The target was the coil containing protein from Pontosvirinae.

Target sequence: MFPNKHNAVFAKKMCMMSVYQLECEVRVCERQLKLPFLRKDTYDWGPGVGKYHYSHKTRMALVKCIPMWAERILLIEDYLPMAKLMED

Starting nanobody (VHH), numbered sequentially along the chain: EVQLVESGGGLVQPGGSLRLSCAASGFTFSYYSMSWVRQAPGKGLEWIGRIFRGDLTIYNPSLKSLVTISRDNSKNTLYLQMNSLRAEDTATYYCAKRKTGSYNYYDSPENVYWGQGTTVTVSS

Modelled complex:
């Protein structure tokens, strides 16, 4: 029943966050989960365009963070109904 | 009460495609992530993947190229699209909703609500 160690800290912060802030955090988590899977159509091989490409090393680091971001969304999923009720 | 009803299973030839459906009720479907699991005859449960409320998906790496999970929040329905089916994909397929307090995104049987399952048989 204990969340990931990094998410134990986040869980303490949730009670201080508004519904708006919690929804924003969900969007942050979703963005982080998408990053490892961005297409390679724009990679460092192209001339003059490199603003959004990822190296292999960077992509592997992002993959390692998938469990933490996924668990955070699940923590918010459990808390959000209560947060909405409290703001009524 | 959470209710999950899978459908769309049946007999399909190797190399074929099939789309399974899961009708959900008893909760606000659009608020929750959902997952698919399967159980081959005589085997343990195998996690397929999870779709989050923003339609982001994560998959079992061994199945990633073979399956696509999607949802239609207006119909309270979860889908599993399977392509290039093989004999080893023969299994009962279940949709699952996480119980409150479980934060492991690889679902386990004690931490989810289940449907009755729909059986897929891949055979010539």
């Amino acid at each position: 029943m204990f969340p990931n160690k990094h998410n134990a800290v986040f869980a303490k912060k949730m009670c201080m966050m508004s519904v708006y802030q919690l929804e924003c955090e969900v969007r942050v988590c979703e963005r982080q989960l998408k990053l490892p899977f961005l297409r390679k159509d724009t990679y460092d091989w192209g001339p003059g365009v490199g603003k959004y490409h990822y190296s292999h090393k960077t992509r592997m680091a992002l993959v390692k963070c998938i469990p933490m971001w996924a668990e955070r969304i699940l923590l918010i999923e459990d808390y959000l109904p209560m947060a909405k009720l409290m703001e009524d | 009460e959470v209710q999950l009803v899978e459908s769309g299973g049946g007999l399909v030839q190797p190399g074929g495609s099939l789309r399974l459906s899961c009708a959900a009720s008893g909760f606000t479907f659009s608020y929750y992530s959902m997952s698919w699991v399967r159980q081959a005859p005589g085997k343990g449960l195998e996690w397929i993947g999870r779709i989050f409320r923003g339609d982001l998906t994560i998959y079992n790496p061994s199945l990633k190229s073979l399956v696509t999970i999607s949802r239609d929040n207006s119909k309270n329905t979860l889908y599993l699209q399977m392509n290039s089916l093989r004999a080893e994909d023969t299994a009962t397929y279940y949709c699952a909703k996480r119980k409150t307090g479980s934060y492991n995104y690889y679902d386990s049987p004690e931490n989810v609500y289940w449907g009755q399952g729909t059986t897929v048989t891949v055979s010539s």

All structures and binding outcomes here were predicted by computer, not measured.

When p.Leu56Gly/p.Tyr105Ile was applied to the starting binder, predicted binding went up. In CDR3, Ile105 kept the tyrosine's contacts with target Pro67 and Ala70 and also reached Glu71 and Leu74. In CDR2, Gly56 traded the leucine's packing against target Glu30, Leu33 and Lys34 for a backbone hydrogen bond to Glu30. Binder Phe52 settled against Glu30 and Leu33, and the backbone of binder Asp55 bonded to Glu30. Either change could have supplied the gain, and this variant became the baseline.

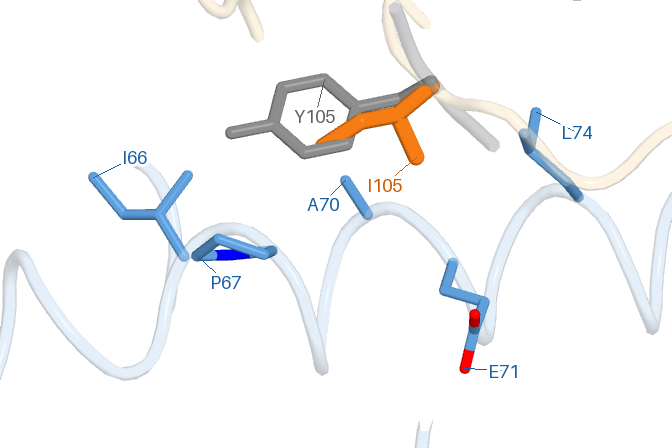
The p.Tyr105Ile change, with the old side chain in gray, the new one in orange, and target residues including Pro67, Ala70, Glu71 and Leu74 in blue. The close-ups each come from a single predicted structure, whose polar contacts are dashed; only those that persist from model to model count as bonds in the text.

The p.Ser33Gly variant was predicted to be a far weaker binder than the baseline. Ser33 in CDR1 had hydrogen-bonded to target Glu77 through both backbone and side chain, and with glycine the binder could not be placed reliably. Losing the hydroxyl and loosening the backbone probably undid that attachment.

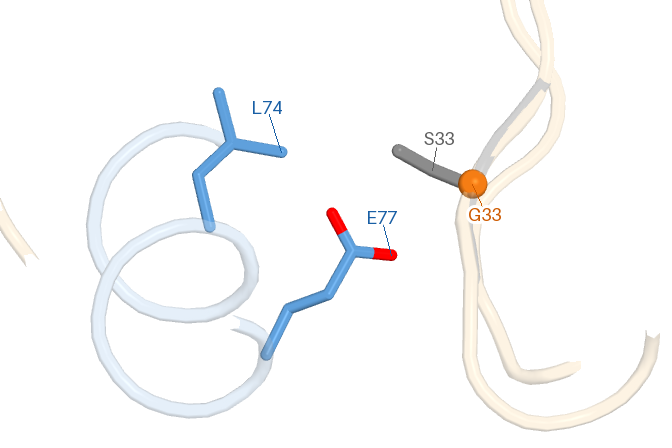
The p.Ser33Gly change, overlaid on the baseline pose near target Leu74 and Glu77.

Modelled binding after p.Arg53Val/p.Asn104Ser deteriorated sharply. Arg53 in CDR2 had formed a salt bridge with target Glu23 and a backbone hydrogen bond to Glu30, whereas valine rested against Val26 and Glu77. Binder Asp55 lost its contacts with target Glu30 and Lys34, although binder Tyr31 gained contact with Pro81. CDR3 position 104 only grazed target Leu74 with either residue, so the disturbance of CDR2 seemed the likelier cause.

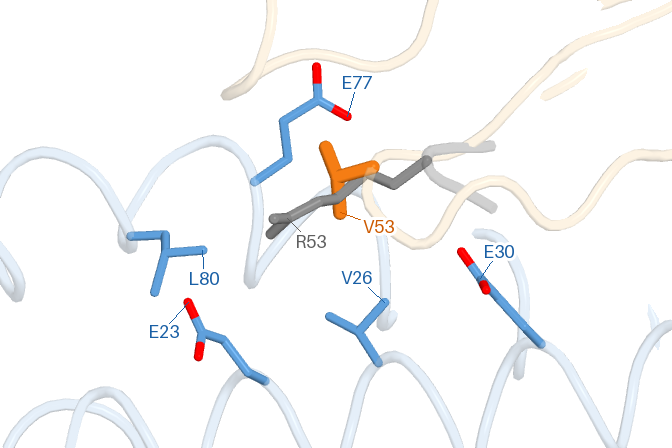
The p.Arg53Val change among target Glu23, Val26, Glu30 and Glu77.

With p.Tyr32Asn/p.Phe52Ile in place, the binder was predicted to underperform the baseline by a wide margin. Tyr32 in CDR1 had lain against target Glu77, and Phe52 in CDR2 against Glu30, Leu33, Ala70 and Ile73. No dependable complex emerged without these rings, and this variant alone could not separate their contributions.

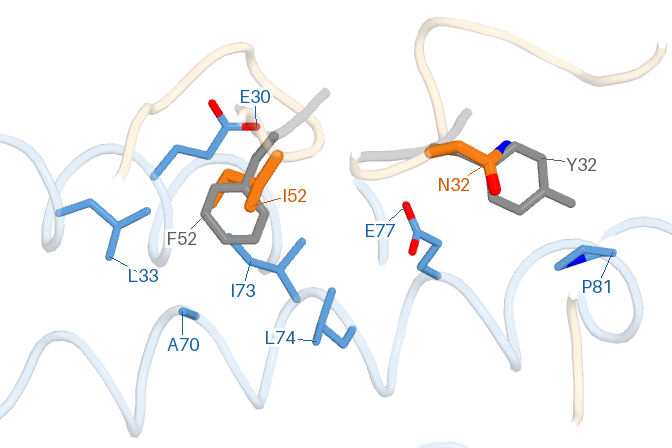
The p.Tyr32Asn/p.Phe52Ile changes, overlaid on the baseline pose near target Glu30, Leu33, Ile73 and Glu77.

Relative to the baseline, p.Asp55Gly/p.Tyr103Leu made the nanobody a better predicted binder. Gly55 in CDR2 kept the backbone hydrogen bond to target Glu30 and removed a negative charge beside it, at the cost of a salt bridge with Lys34. Leu103 in CDR3 stayed against target Leu74 and Leu75 but gave up the tyrosine's packing and hydrogen bond with Asp78. Reduced repulsion, a good fit between leucines, or both may have outweighed the losses. Both changes were carried forward.

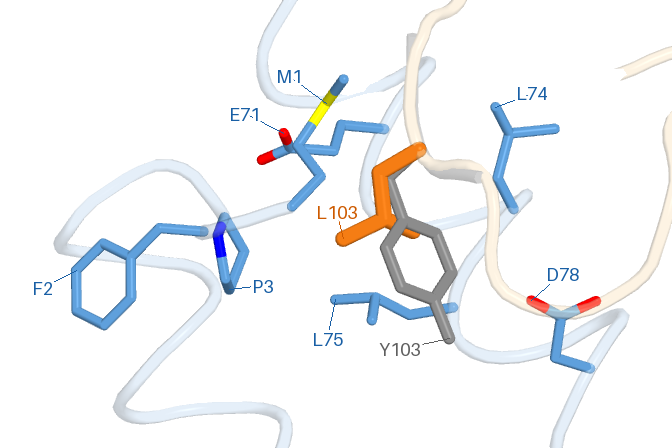
The p.Tyr103Leu change beside target Pro3, Leu74, Leu75 and Asp78.

When p.Phe52Tyr/p.Gly54Ser was applied, computed binding went down steeply. Tyr52 still met target Glu30, Leu33 and Ile73 but no longer Ala70, while Ser54 bonded to Glu30 through its side chain instead of its backbone. Binder Gly55 and Gly56 lost their backbone bonds to Glu30, and Ile105 lost contact with target Leu74. Either new hydroxyl might have displaced the CDR2 turn.

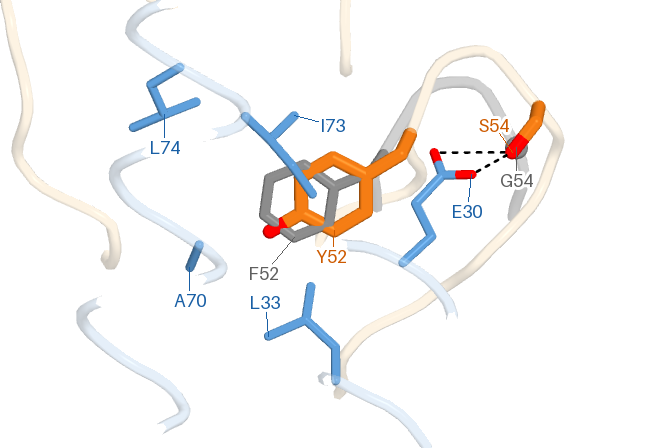
The p.Phe52Tyr/p.Gly54Ser changes near target Glu30, Leu33, Ala70 and Ile73.

The p.Gly101His variant was a much weaker binder than the baseline in the predictions. This CDR3 position kept its backbone hydrogen bond to target Asp78, but binder Thr100 came away from Asp78 and Gly55 lost its bond to target Glu30. Glycine may have allowed a loop shape that histidine could not easily adopt.

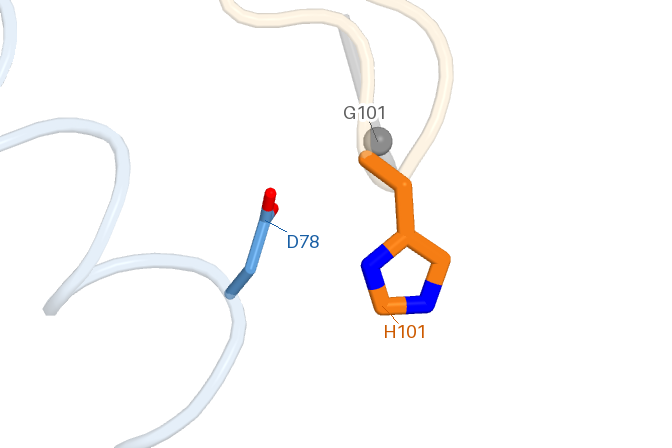
The p.Gly101His change next to target Asp78.

Predicted binding after p.Arg98Leu deteriorated greatly. Arg98 in CDR3 had formed salt bridges with target Glu77 and Asp78, while lying against Leu74 and hydrogen-bonding to its backbone. Leucine's side chain could supply neither charge nor hydrogen bonds, which probably explained why no credible binding arrangement was found.

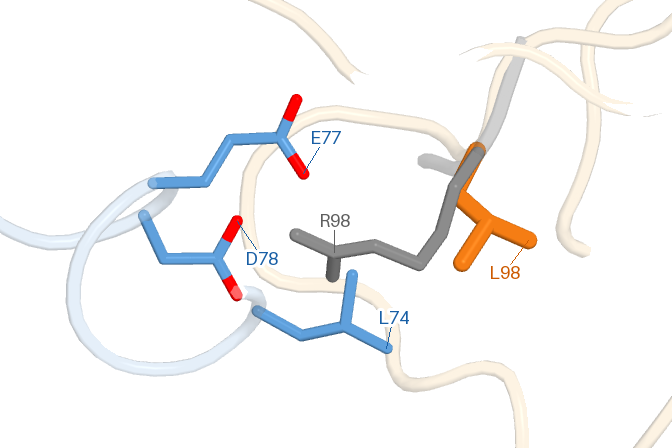
The p.Arg98Leu change, overlaid on the baseline pose at target Leu74, Glu77 and Asp78.

With p.Arg98Leu/p.Thr100Lys in place, the binder fell far short of the baseline in modelled binding. The arginine's salt bridges were again unavailable, and the binder's position was uncertain. Thr100 had touched target Asp78, but a positive charge at that nearby CDR3 site apparently could not stand in for Arg98.

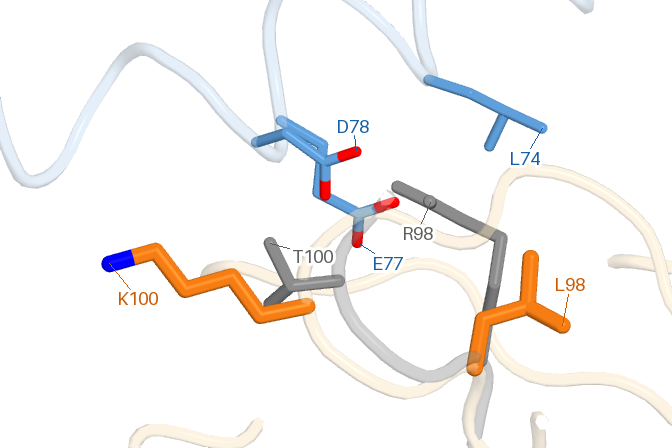
The p.Arg98Leu/p.Thr100Lys changes, overlaid on the baseline pose at target Leu74, Glu77 and Asp78.

Relative to the baseline, p.Gly54Asp/p.Gly55Thr gave a roughly equivalent predicted binder. Both CDR2 positions kept their backbone bonds to target Glu30, and the backbone of binder Arg53 joined them. Thr55 added a hydrogen bond to target Lys34, while Asp54 brought a like charge close to Glu30. These effects may have cancelled, and the changes were not kept.

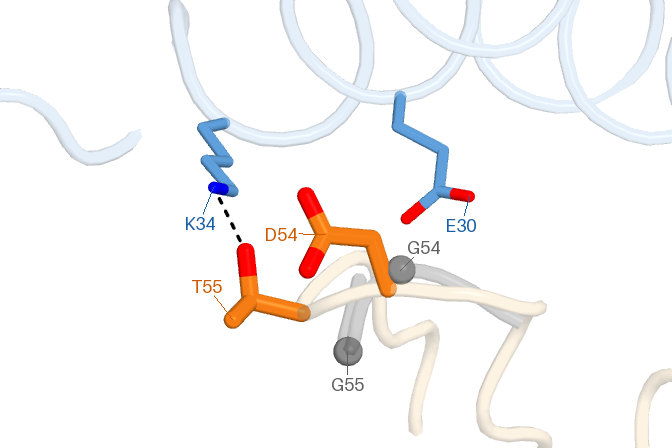
The p.Gly54Asp/p.Gly55Thr changes beside target Glu30 and Lys34.

When p.Ser33Arg was applied, expected binding dropped sharply. Serine's hydrogen bonds to target Glu77 gave way to a complex that could not be modelled with confidence. Although arginine complements glutamate in charge, it was probably too long for the space. Together with the glycine result, this suggested a need for a small hydrogen-bonding side chain.

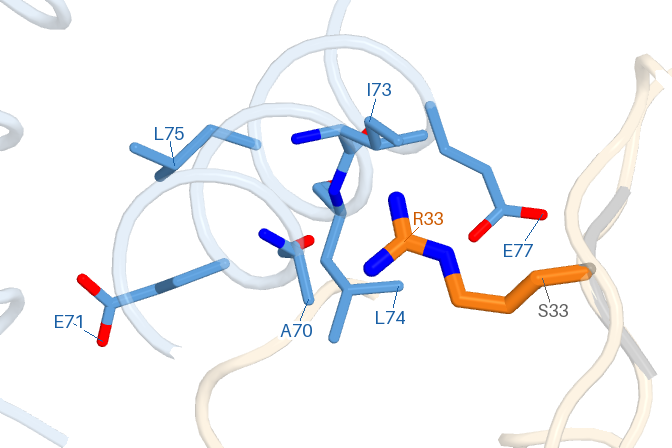
The p.Ser33Arg change, overlaid on the baseline pose near target Ala70, Ile73, Leu74 and Glu77.

The p.Ser102Ile/p.Leu103Lys variant was computed to be a far weaker binder than the baseline. CDR3 position 102 remained peripheral, only brushing target Asp78. Lys103 kept the leucine's contact with target Leu75 but exchanged Leu74 for Phe2. Placing a charge on this hydrophobic patch was a plausible cause, though the two changes were not tested separately.

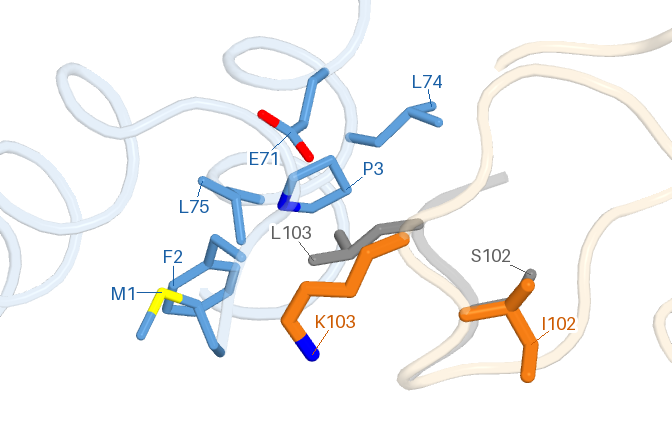
The p.Ser102Ile/p.Leu103Lys changes near target Phe2, Leu74 and Leu75.

Modelled binding after p.Ile105Tyr deteriorated greatly. The restored tyrosine touched target Pro67 and Ala70 but missed Glu71 and Leu74. Binder Leu103 also lost Leu74, and Tyr31 lost its hydrogen bond to target Lys84. This reversal isolated the value of Ile105, whose compact, branched side chain seemed to fit the helix better than a large ring.

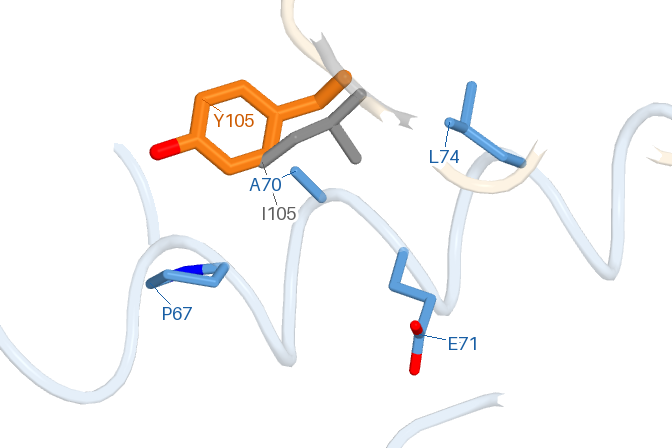
The p.Ile105Tyr change against target Pro67, Ala70, Glu71 and Leu74.

With p.Arg53Glu/p.Arg98Lys in place, the binder was predicted to underperform the baseline severely. Arg53 had rested on target Val26, near the like charge of Lys84, and Arg98 had bridged target Glu77 and Asp78. The variant gave no trustworthy structure of the complex. Lysine may have failed to reproduce arginine's broad hydrogen bonding, or Glu53 may have been repelled by the target's acidic residues.

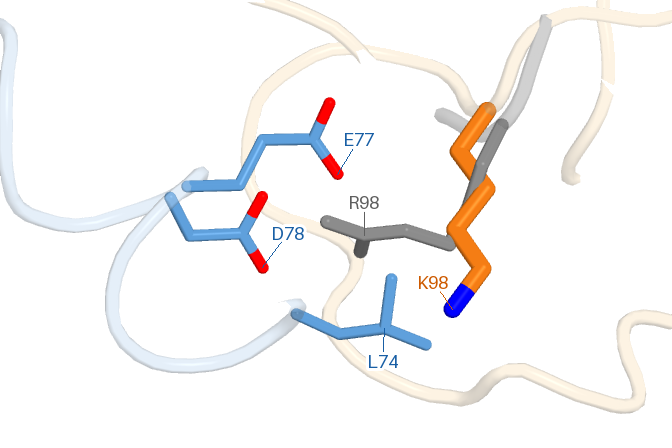
The p.Arg98Lys change, overlaid on the baseline pose at target Leu74, Glu77 and Asp78.

Relative to the baseline, p.Tyr32Asn left predicted binding about the same. Asn32 lay against target Glu77 as the tyrosine had, so the ring appeared dispensable. This pointed to position 52 as the likelier source of the loss with p.Tyr32Asn/p.Phe52Ile. The baseline retained Tyr32.

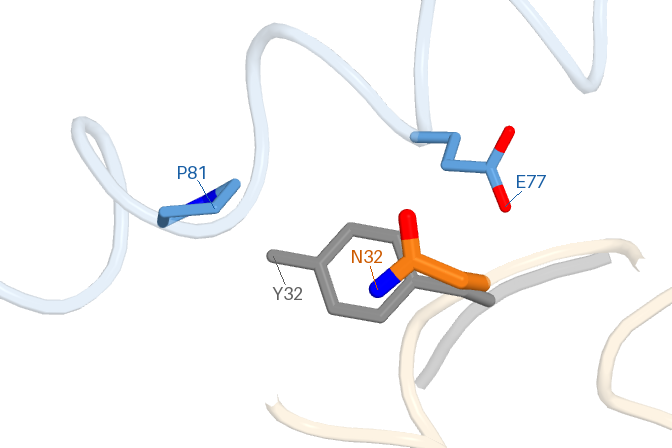
The p.Tyr32Asn change beside target Glu77 and Pro81.

When p.Gly56Ala was applied, computed binding went up. Ala56 kept glycine's backbone hydrogen bond to target Glu30 and recovered the packing against Glu30, Leu33 and Lys34 that the starting leucine had made. A methyl group seemed large enough to reach the helix yet small enough to let the backbone stay close. This variant became the baseline.

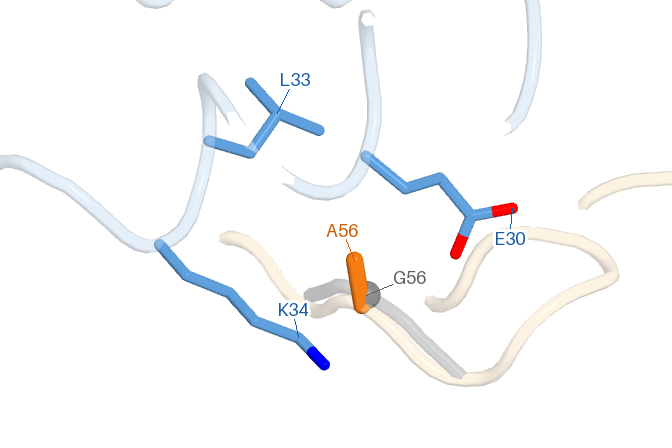
The p.Gly56Ala change against target Glu30, Leu33 and Lys34.

The p.Ser102Gln/p.Ile105Val variant was essentially no different from the baseline in predicted binding. Gln102, like serine, only skimmed the target. Val105 held target Ala70 and Glu71 but lost Pro67 and Leu74, suggesting that a smaller branched side chain could suffice. Neither change was adopted.

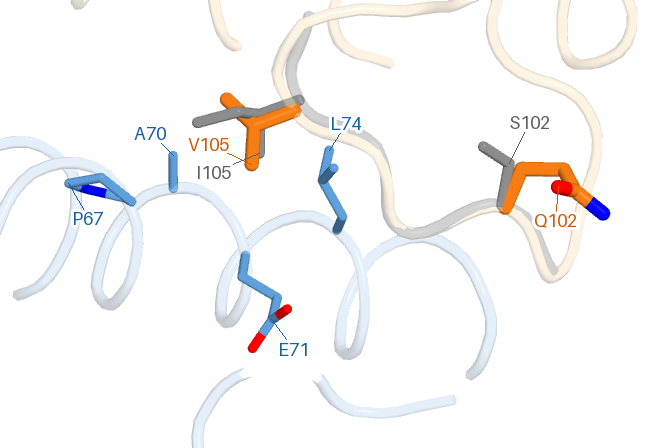
The p.Ser102Gln/p.Ile105Val changes near target Pro67, Ala70, Glu71 and Leu74.

Expected binding after p.Phe52Ile deteriorated sharply. Phe52 had spanned target Glu30, Leu33, Ala70 and Ile73, and with isoleucine the binder had no reliable placement. The shorter, branched side chain presumably could not cover the same surface as the flat ring.

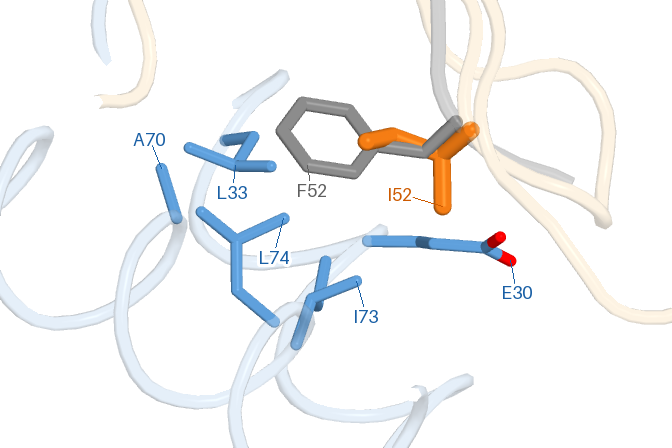
The p.Phe52Ile change among target Glu30, Leu33, Ala70 and Ile73.

The best design overall carried p.Asp55Gly/p.Leu56Ala/p.Tyr103Leu/p.Tyr105Ile relative to the start. It was predicted to bind far better than the starting nanobody, and its interface was modelled with confidence.

Final sequence: EVQLVESGGGLVQPGGSLRLSCAASGFTFSYYSMSWVRQAPGKGLEWIGRIFRGGATIYNPSLKSLVTISRDNSKNTLYLQMNSLRAEDTATYYCAKRKTGSLNIYDSPENVYWGQGTTVTVSS

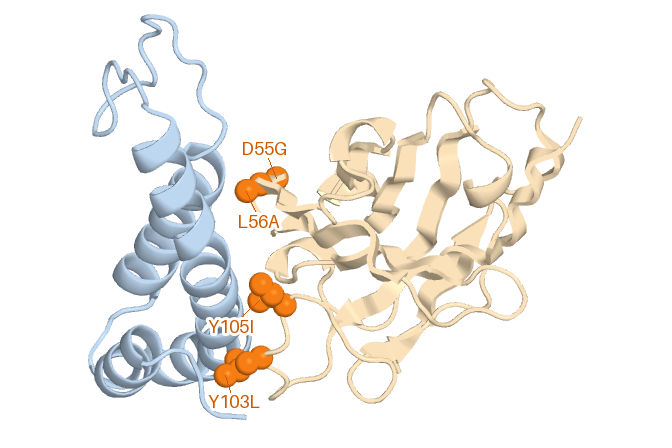
The whole final complex, with the target in pale blue, the binder in pale orange and the side chains that differ from the start as orange spheres.

The predictions favored a binder anchored on the target's acidic pair, Glu77 and Asp78. Binder Arg98 bridged both, the small, polar Ser33 bonded to Glu77, and the backbone of Gly101 bonded to Asp78. On the neighboring hydrophobic surface, they favored phenylalanine at binder position 52 against target Leu33, Ala70 and Ile73, leucine at 103 against target Leu74 and Leu75, and isoleucine, or perhaps valine, at 105 against target Ala70 and Glu71. They also favored a CDR2 turn at positions 54 to 56 that offered its backbone to target Glu30, with alanine preferred at 56.

Binder positions 32, 54, 55 and 102 tolerated some substitutions. The single changes to avoid, by these predictions, were glycine or arginine at 33, isoleucine at 52, leucine at 98, histidine at 101 and tyrosine at 105. Tyrosine at 52, serine at 54, lysine at 98 or 103, and replacement of Arg53 also looked unfavorable, although each was seen only alongside another change.